Q: A tryptophan sits among leucines, valines and a phenylalanine on the surface of a bacterial 4,5-dioxygenase, with charged residues at the edge of the patch. This enzyme is the target for an 86-residue minibinder.

Target sequence: MQVVMVGPQSGVIVQRIKGYHAHVYYDAATMEQARELCEEAARLFPVTMGRMHQKPVGPHPDWSCQLAFGPEVVGVVLPWLALYRKGLVVFMHPETGDELADHRDHAIWMGAVRPLNLSVFGG

Starting binder: NDSSSREQLREAYRLMREYRKTRDPEALERAVIMLAWAIVLGDSEEARRAFEAFIRRVRRDLGEERARRIERLAREIARLYRRLLQ

In silico complex, binder last:
């Protein structure tokens, strides 16, 4: 399933969502909880689980693990994360081809909003 | 929901083609998972037939235990879908 959006910045623009990333945040105390969540997601859904980072990487202020998945399953992955993340923070965003906008303007936060380092997207 | 099921079905066929070229067990397994989701999202006869055919391929190429594990996962997916989205 591909989502078509029309933005306010242009006359007629068709923007396609190619997929989603959900970043599960954790620290040393919650890393095993996060691992269990991410591994279960990868088992149940057509989701690619990334590395379990033990330092902030890219724009992320915490340790994190990326889950990458297509738009066809966001409707089941999103509510599953909402129900099973428990106390973990999850940062989710679409992939539209505009990395800055995806992290700044199209962010979906579960549990809390965390300060992203957006300077990594240039500028 | 029919467009979502059709997308999962198309992806399953792409993964089967990948499997035929590479013989990567993960591609075949992912293809079956996509069909399990295609079934719950759209409940098409095509998706069910493809699932049964792909499971037979898993059993033949990867063994009975791997096939049983995937069948259990497919049932878990159906239960999860009913719990979350029914």
């Amino acid at each position: 399933m591909q989502v078509v959006m029309v933005g306010p910045q242009s006359g007629v623009i068709v923007q396609r969502i190619k997929g989603y990333h959900a970043h599960v945040y954790y620290d040393a105390a919650t890393m095993e909880q996060a691992r269990e969540l991410c591994e279960e997601a990868a088992r149940l859904f057509p989701v690619t689980m990334g590395r379990m980072h033990q330092k902030p990487v890219g724009p992320h202020p915490d340790w994190s693990c990326q889950l990458a998945f297509g738009p066809e399953v966001v409707g089941v992955v999103l509510p599953w994360l909402a129900l099973y993340r428990k106390g973990l923070v999850v940062f989710m965003h679409p992939e539209t081809g505009d990395e800055l906008a995806d992290h700044r303007d199209h962010a979906i936060w579960m549990g809390a909003v965390r300060p992203l380092n957006l300077s990594v997207f240039g500028g | 929901n029919d467009s979502s099921s059709r997308e999962q079905l198309r992806e399953a066929y792409r993964l089967m083609r990948e499997y035929r070229k590479t013989r990567d067990p993960e591609a075949l397994e992912r293809a079956v998972i996509m069909l399990a989701w295609a079934i719950v999202l759209g409940d098409s006869e095509e998706a069910r037939r493809a699932f049964e055919a792909f499971i037979r391929r898993v059993r033949r190429d990867l063994g009975e235990e791997r096939a049983r594990r995937i069948e259990r996962l497919a049932r878990e997916i159906a239960r999860l879908y009913r719990r979350l989205l029914q």

How do they fit together?

A: All structures here are computed, and each outcome reflects a model's assessment of the interface rather than a measurement. From binder helix 2, Met34 and Trp37 meet the target's Leu44 to Pro46 stretch. Helix 4 runs past target Arg43, Trp80 and Tyr84, while helix 1 approaches target Glu72. Each mutant is compared with the reference, the best design so far, and swaps always name binder residues.

Q: What does S4W/W37M do?

A: Ser4 only grazes target Glu72, whereas Trp37 hydrogen-bonds to the backbone of target Leu44 and rests against Phe45 and Val76. Predicted binding is weaker, and the binder cannot be placed reliably. Methionine lacks the indole's hydrogen-bond donor and broad face, a plausible cause, though the new bulk at position 4 may contribute.

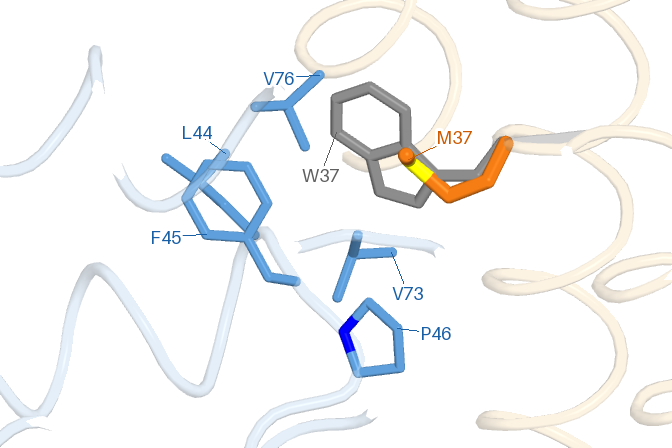
W37M, with the mutant laid onto the earlier pose, shows the old side chain in gray, the new in orange, and target Leu44, Phe45, Pro46, Val73 and Val76 in blue. Only one of the repeated predictions is pictured each time, with dashes for its possible hydrogen bonds; the text goes by what most predictions agree on, which may be fewer bonds.

Q: And L41I/R83L?

A: Leu41 brushes target Glu72, and Arg83 hydrogen-bonds to target Tyr84. The mutant ranks lower, with an uncertain pose. Leucine cannot make that hydrogen bond, but the two swaps cannot be judged separately.

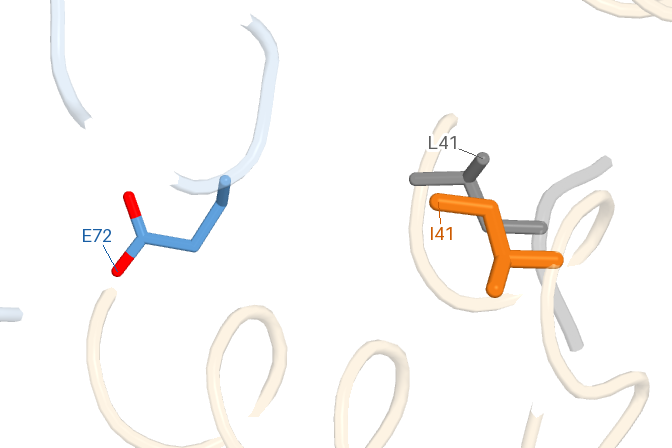
L41I is shown beside target Glu72.

Q: Binder Leu80, in helix 4, lies against target Phe45 and Trp80. How does L80V fare?

A: It scores about level with the reference. Valine touches target Leu44 and Phe45, so the shorter greasy side chain seems to trade one contact for another.

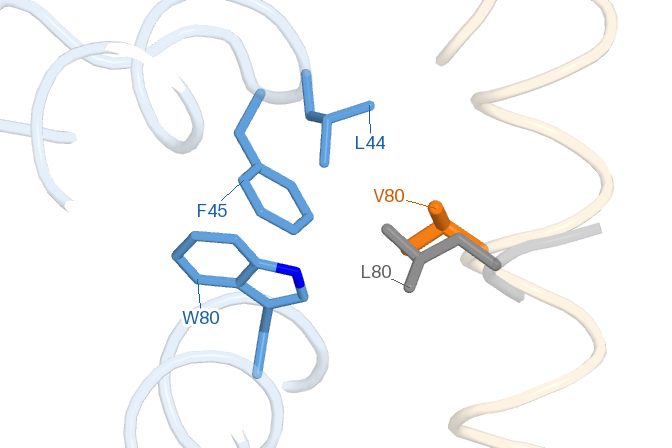
L80V is shown with target Leu44, Phe45 and Trp80.

Q: What about trimming that leucine further, with L80A?

A: Predicted binding is essentially unchanged. Alanine just skims target Val76, and the pose shifts. Binder Ser4 now hydrogen-bonds to target Glu72, Gln8 moves from Glu72 to Pro46, and Trp37 reaches Val73, while binder Leu73 leaves target Arg43. The rearrangement may offset the lost packing.

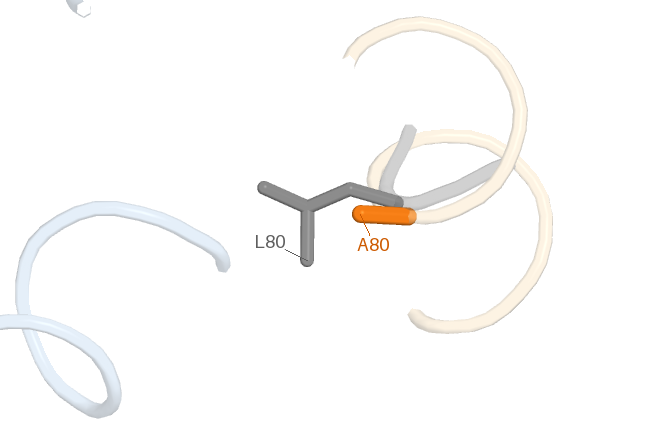
L80A is shown with the old binder laid onto the new pose and no target residue close enough to draw.

Q: And a charge in the same place, L80E?

A: It ranks about the same. Glutamate leans on target Leu44, binder Leu84 picks up target Phe45, and binder Arg83 settles against target Tyr84. Neighbors appear able to cover for the leucine. None of these three swaps is kept.

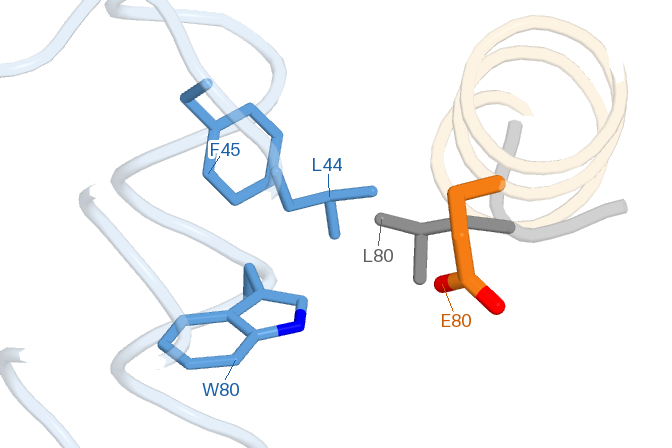
L80E is shown with target Leu44, Phe45 and Trp80.

Q: Gln8 in helix 1 touches target Glu72. What comes of Q8H?

A: There is no clear predicted gain or loss, so glutamine stays. Histidine contacts both Glu72 and Pro46 on the target, but the extra contact apparently adds little.

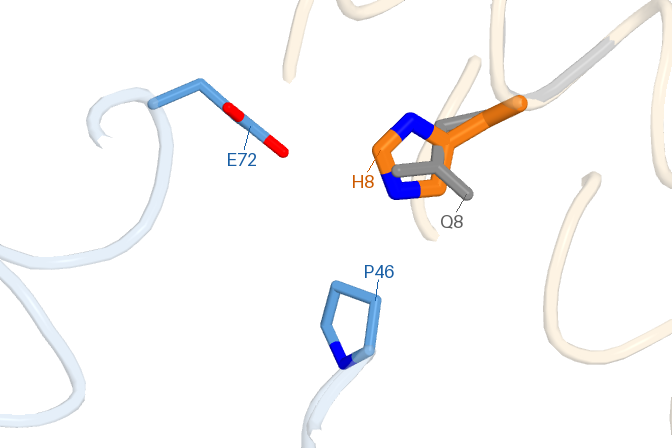
Q8H appears with target Pro46 and Glu72, the old binder laid onto the new pose.

Q: How about E76Q/R83E in helix 4?

A: Glu76 forms a salt bridge with target Arg43 and touches Leu44, though it sits near the like-charged Glu40. Arg83 has its hydrogen bond to target Tyr84. The modelled interaction gets weaker, and no dependable pose emerges. Losing the salt bridge may outweigh any relief from repulsion, but the charge reversal at 83 could also be responsible.

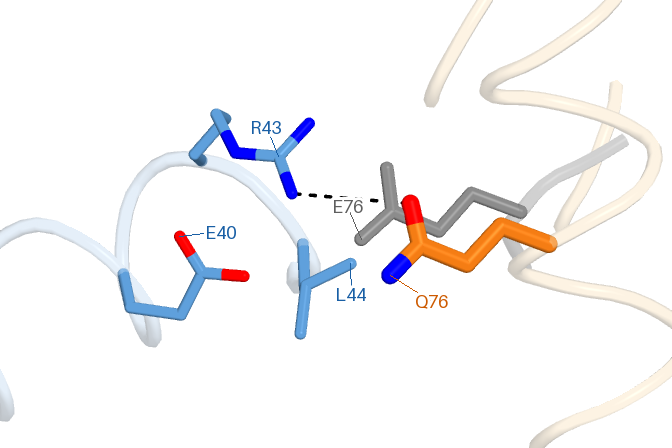
E76Q is shown with target Glu40, Arg43 and Leu44.

Q: Met34 in helix 2 rests on target Pro46. What happens with M34R?

A: This is a predicted gain, and the mutant becomes the reference. Arginine keeps the Pro46 contact, while binder Leu73 loses its packing with target Arg43. The contacts don't explain the gain, although a positive charge near target Glu72 might help.

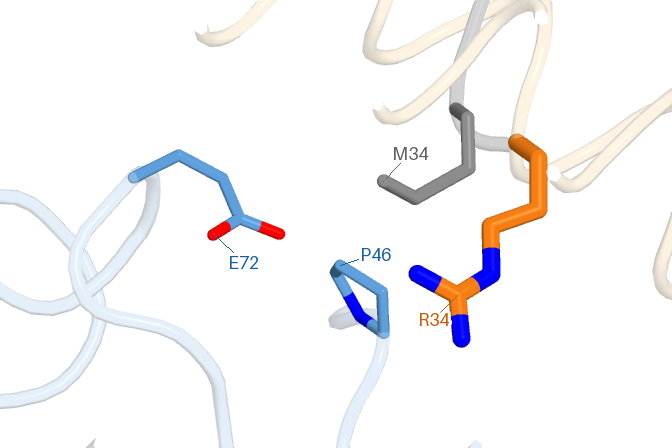
M34R is shown with target Pro46 and Glu72.

Q: And I33V/L41S, in the same helix?

A: Ile33 lightly touches target Arg43 and Leu44, and Leu41 brushes target Glu72. The pair scores above the reference, and both swaps carry forward. Val33 still grazes Leu44, while Ser41 has no lasting contact. Binder Ser4 gains a hydrogen bond to the Glu72 backbone as Gln8 loses one to that residue. Smaller side chains may let the binder settle differently, but neither swap can take the credit alone.

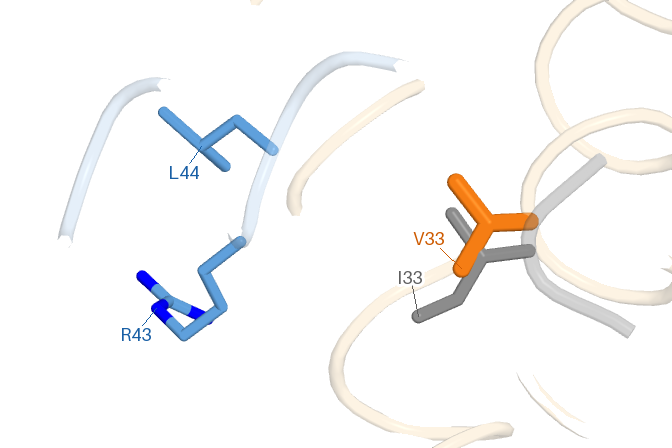
I33V is shown with target Arg43 and Leu44.

Q: E7D/E76D shortens two acidic side chains. What follows?

A: Glu7 lies against target Glu72 despite their shared charge, and Glu76 bridges to target Arg43. Predicted binding is far weaker, with the pose unresolved. Both charges are preserved, so reach or helix stability may matter: aspartate could fall short of Arg43, and it suits helices less well.

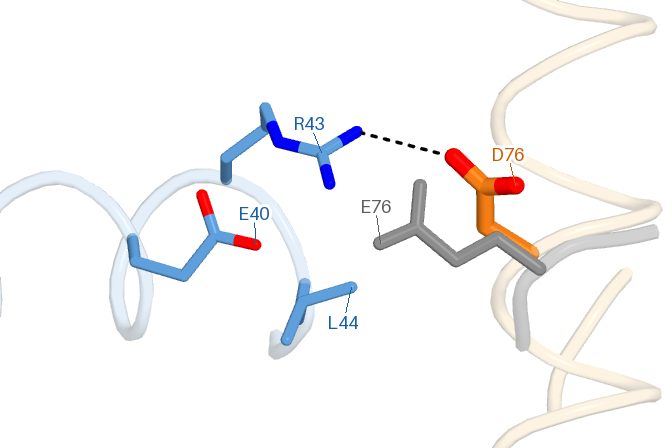
E76D is shown with target Glu40, Arg43 and Leu44.

Q: Arg30 in helix 2 makes no consistent target contact. What does R30I do?

A: It brings a large predicted loss and leaves the binder's placement in doubt. No direct contact accounts for this; the arginine may support the binder's fold or charge balance.

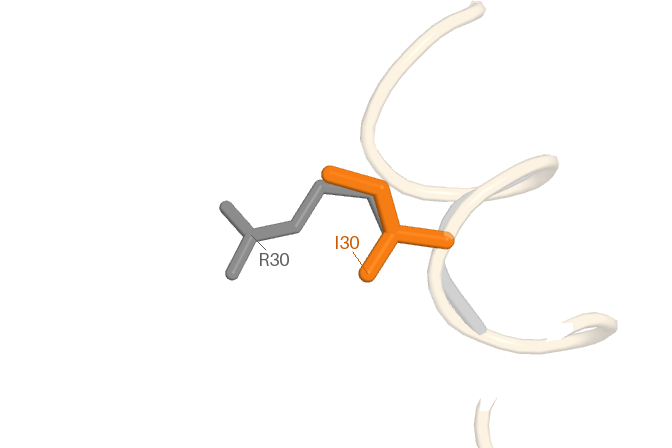
R30I is laid onto the earlier pose, with no target residue close enough to draw.

Q: Arg48 in helix 3 also has no regular target partner. What about R48N?

A: The mutant scores below the reference. Asparagine finds no partner either, so the effect is presumably indirect, perhaps through its poorer fit in a helix.

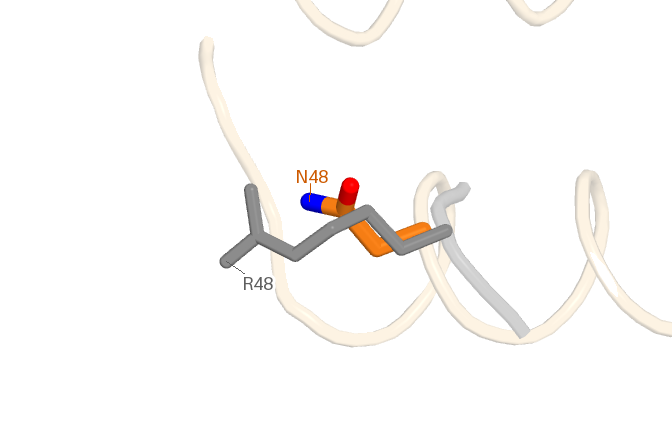
R48N is shown with no target residue in drawing range.

Q: Ser4 now hydrogen-bonds to the backbone of target Glu72. How does S4L compare?

A: The modelled interaction gets much weaker. Leucine sits against Glu72, and binder Gln8 regains its hydrogen bond there, but the serine's backbone bond is gone. A small polar residue seems to suit this spot, which also fits the earlier mutant carrying tryptophan here.

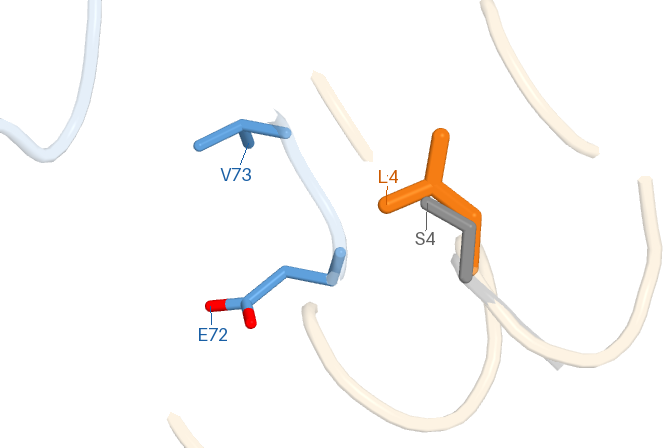
S4L is shown with target Glu72 and Val73.

Q: In this reference, binder Leu80 touches target Leu44, Phe45 and Trp80. What about L80F?

A: It ranks far lower, without a trustworthy pose. Valine, alanine and glutamate are tolerated here, albeit in the starting design, so the likely problem is a rigid ring too bulky for the space.

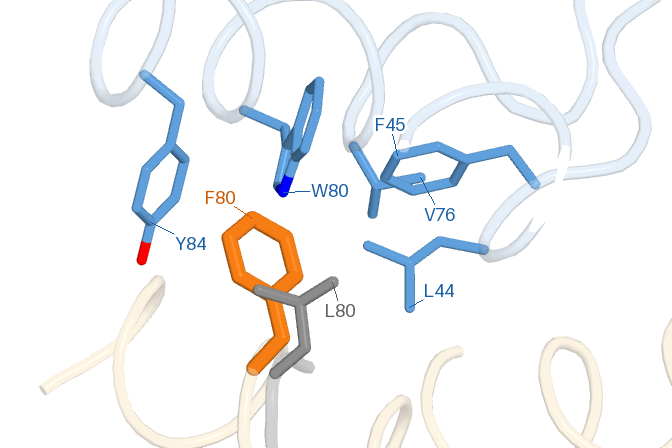
L80F is shown with target Leu44, Phe45, Val76, Trp80 and Tyr84.

Q: What is the result of E7Q/L73F?

A: Glu7 lies against target Glu72, and binder Leu73 just reaches target Arg43 and Leu44. The predicted loss is large, and the pose is unclear. Removing a like charge looks helpful on paper, so crowding by phenylalanine is one candidate. However, both mutants that alter Glu7 fare badly, and neither isolates it.

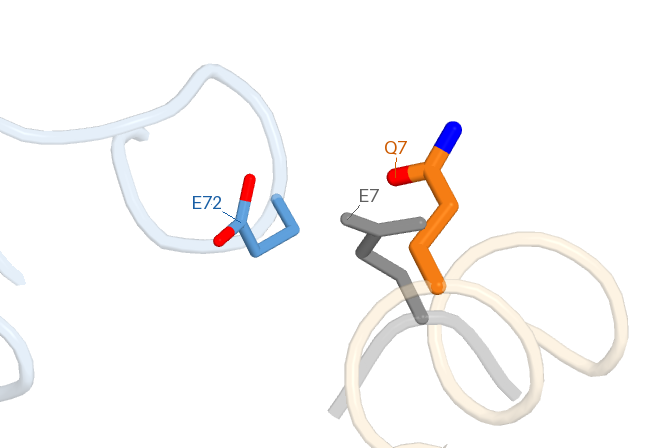
E7Q is shown beside target Glu72.

Q: Ser41 has no stable contact with the target. What does S41F do?

A: Predicted binding is stronger, and this becomes the reference. The ring lies against target Val73, and binder Trp37 adds a contact with target Pro46. Phenylalanine probably covers a hydrophobic spot that serine cannot reach and the original leucine does not engage.

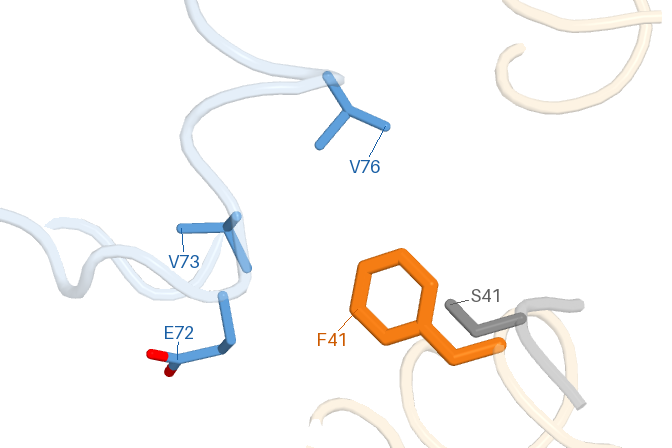
S41F is shown with target Glu72, Val73 and Val76.

Q: Ile77 in helix 4 grazes target Leu44. And I77V?

A: It ranks lower and is dropped. Valine still skims Leu44, and binder Leu73 gains contact with that residue while binder Leu80 loses it. The missing methyl group may help position the neighboring side chains.

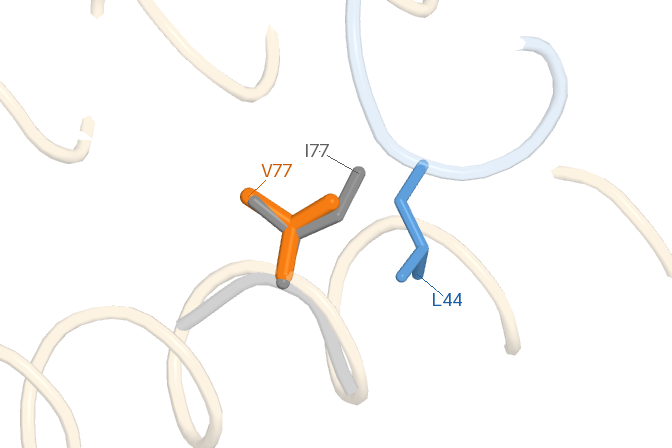
I77V is shown beside target Leu44.

Q: Which design comes out best overall?

A: The one carrying I33V/M34R/L41F, with position 41 changed by way of serine. It ranks far above the start, and its predicted interface is confident.

Final binder: NDSSSREQLREAYRLMREYRKTRDPEALERAVVRLAWAIVFGDSEEARRAFEAFIRRVRRDLGEERARRIERLAREIARLYRRLLQ

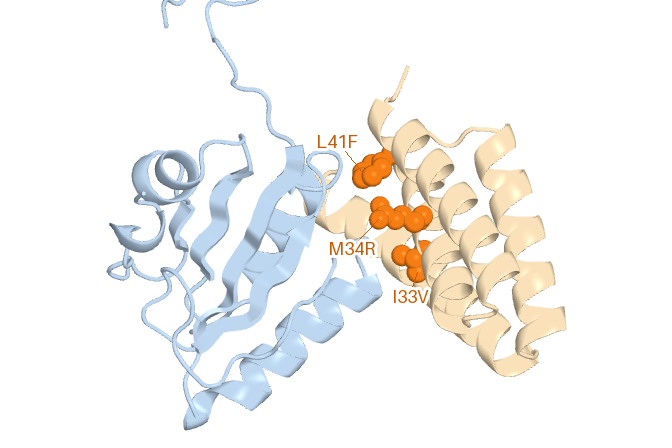
The final complex shows the target in pale blue and the binder in pale orange, with side chains that differ from the start as orange spheres.

Q: What does this target want from a binder?

A: The predictions favor hydrophobic coverage bordered by polar contacts. In the best design, Trp37 hydrogen-bonds to the target's Leu44 backbone and covers Phe45, Pro46 and Val76, while aromatic Phe41 covers target Val73. Binder Leu80, Tyr81, Leu84 and Leu85 extend the packing across target Phe45, Val76, Pro79 and Trp80, although position 80 also accepts smaller residues or glutamate.

At the border, long charged side chains fit: Arg34 pairs with target Glu72, and Glu76 with target Arg43. Trp37, Glu76, Glu7 and Arg83 look worth keeping, though each is changed only alongside another swap.

The predictions argue against a large hydrophobic residue at position 4, phenylalanine at 80, trimming Ile77, and assuming that Arg30 and Arg48 are free to change because they make no steady contact with the target.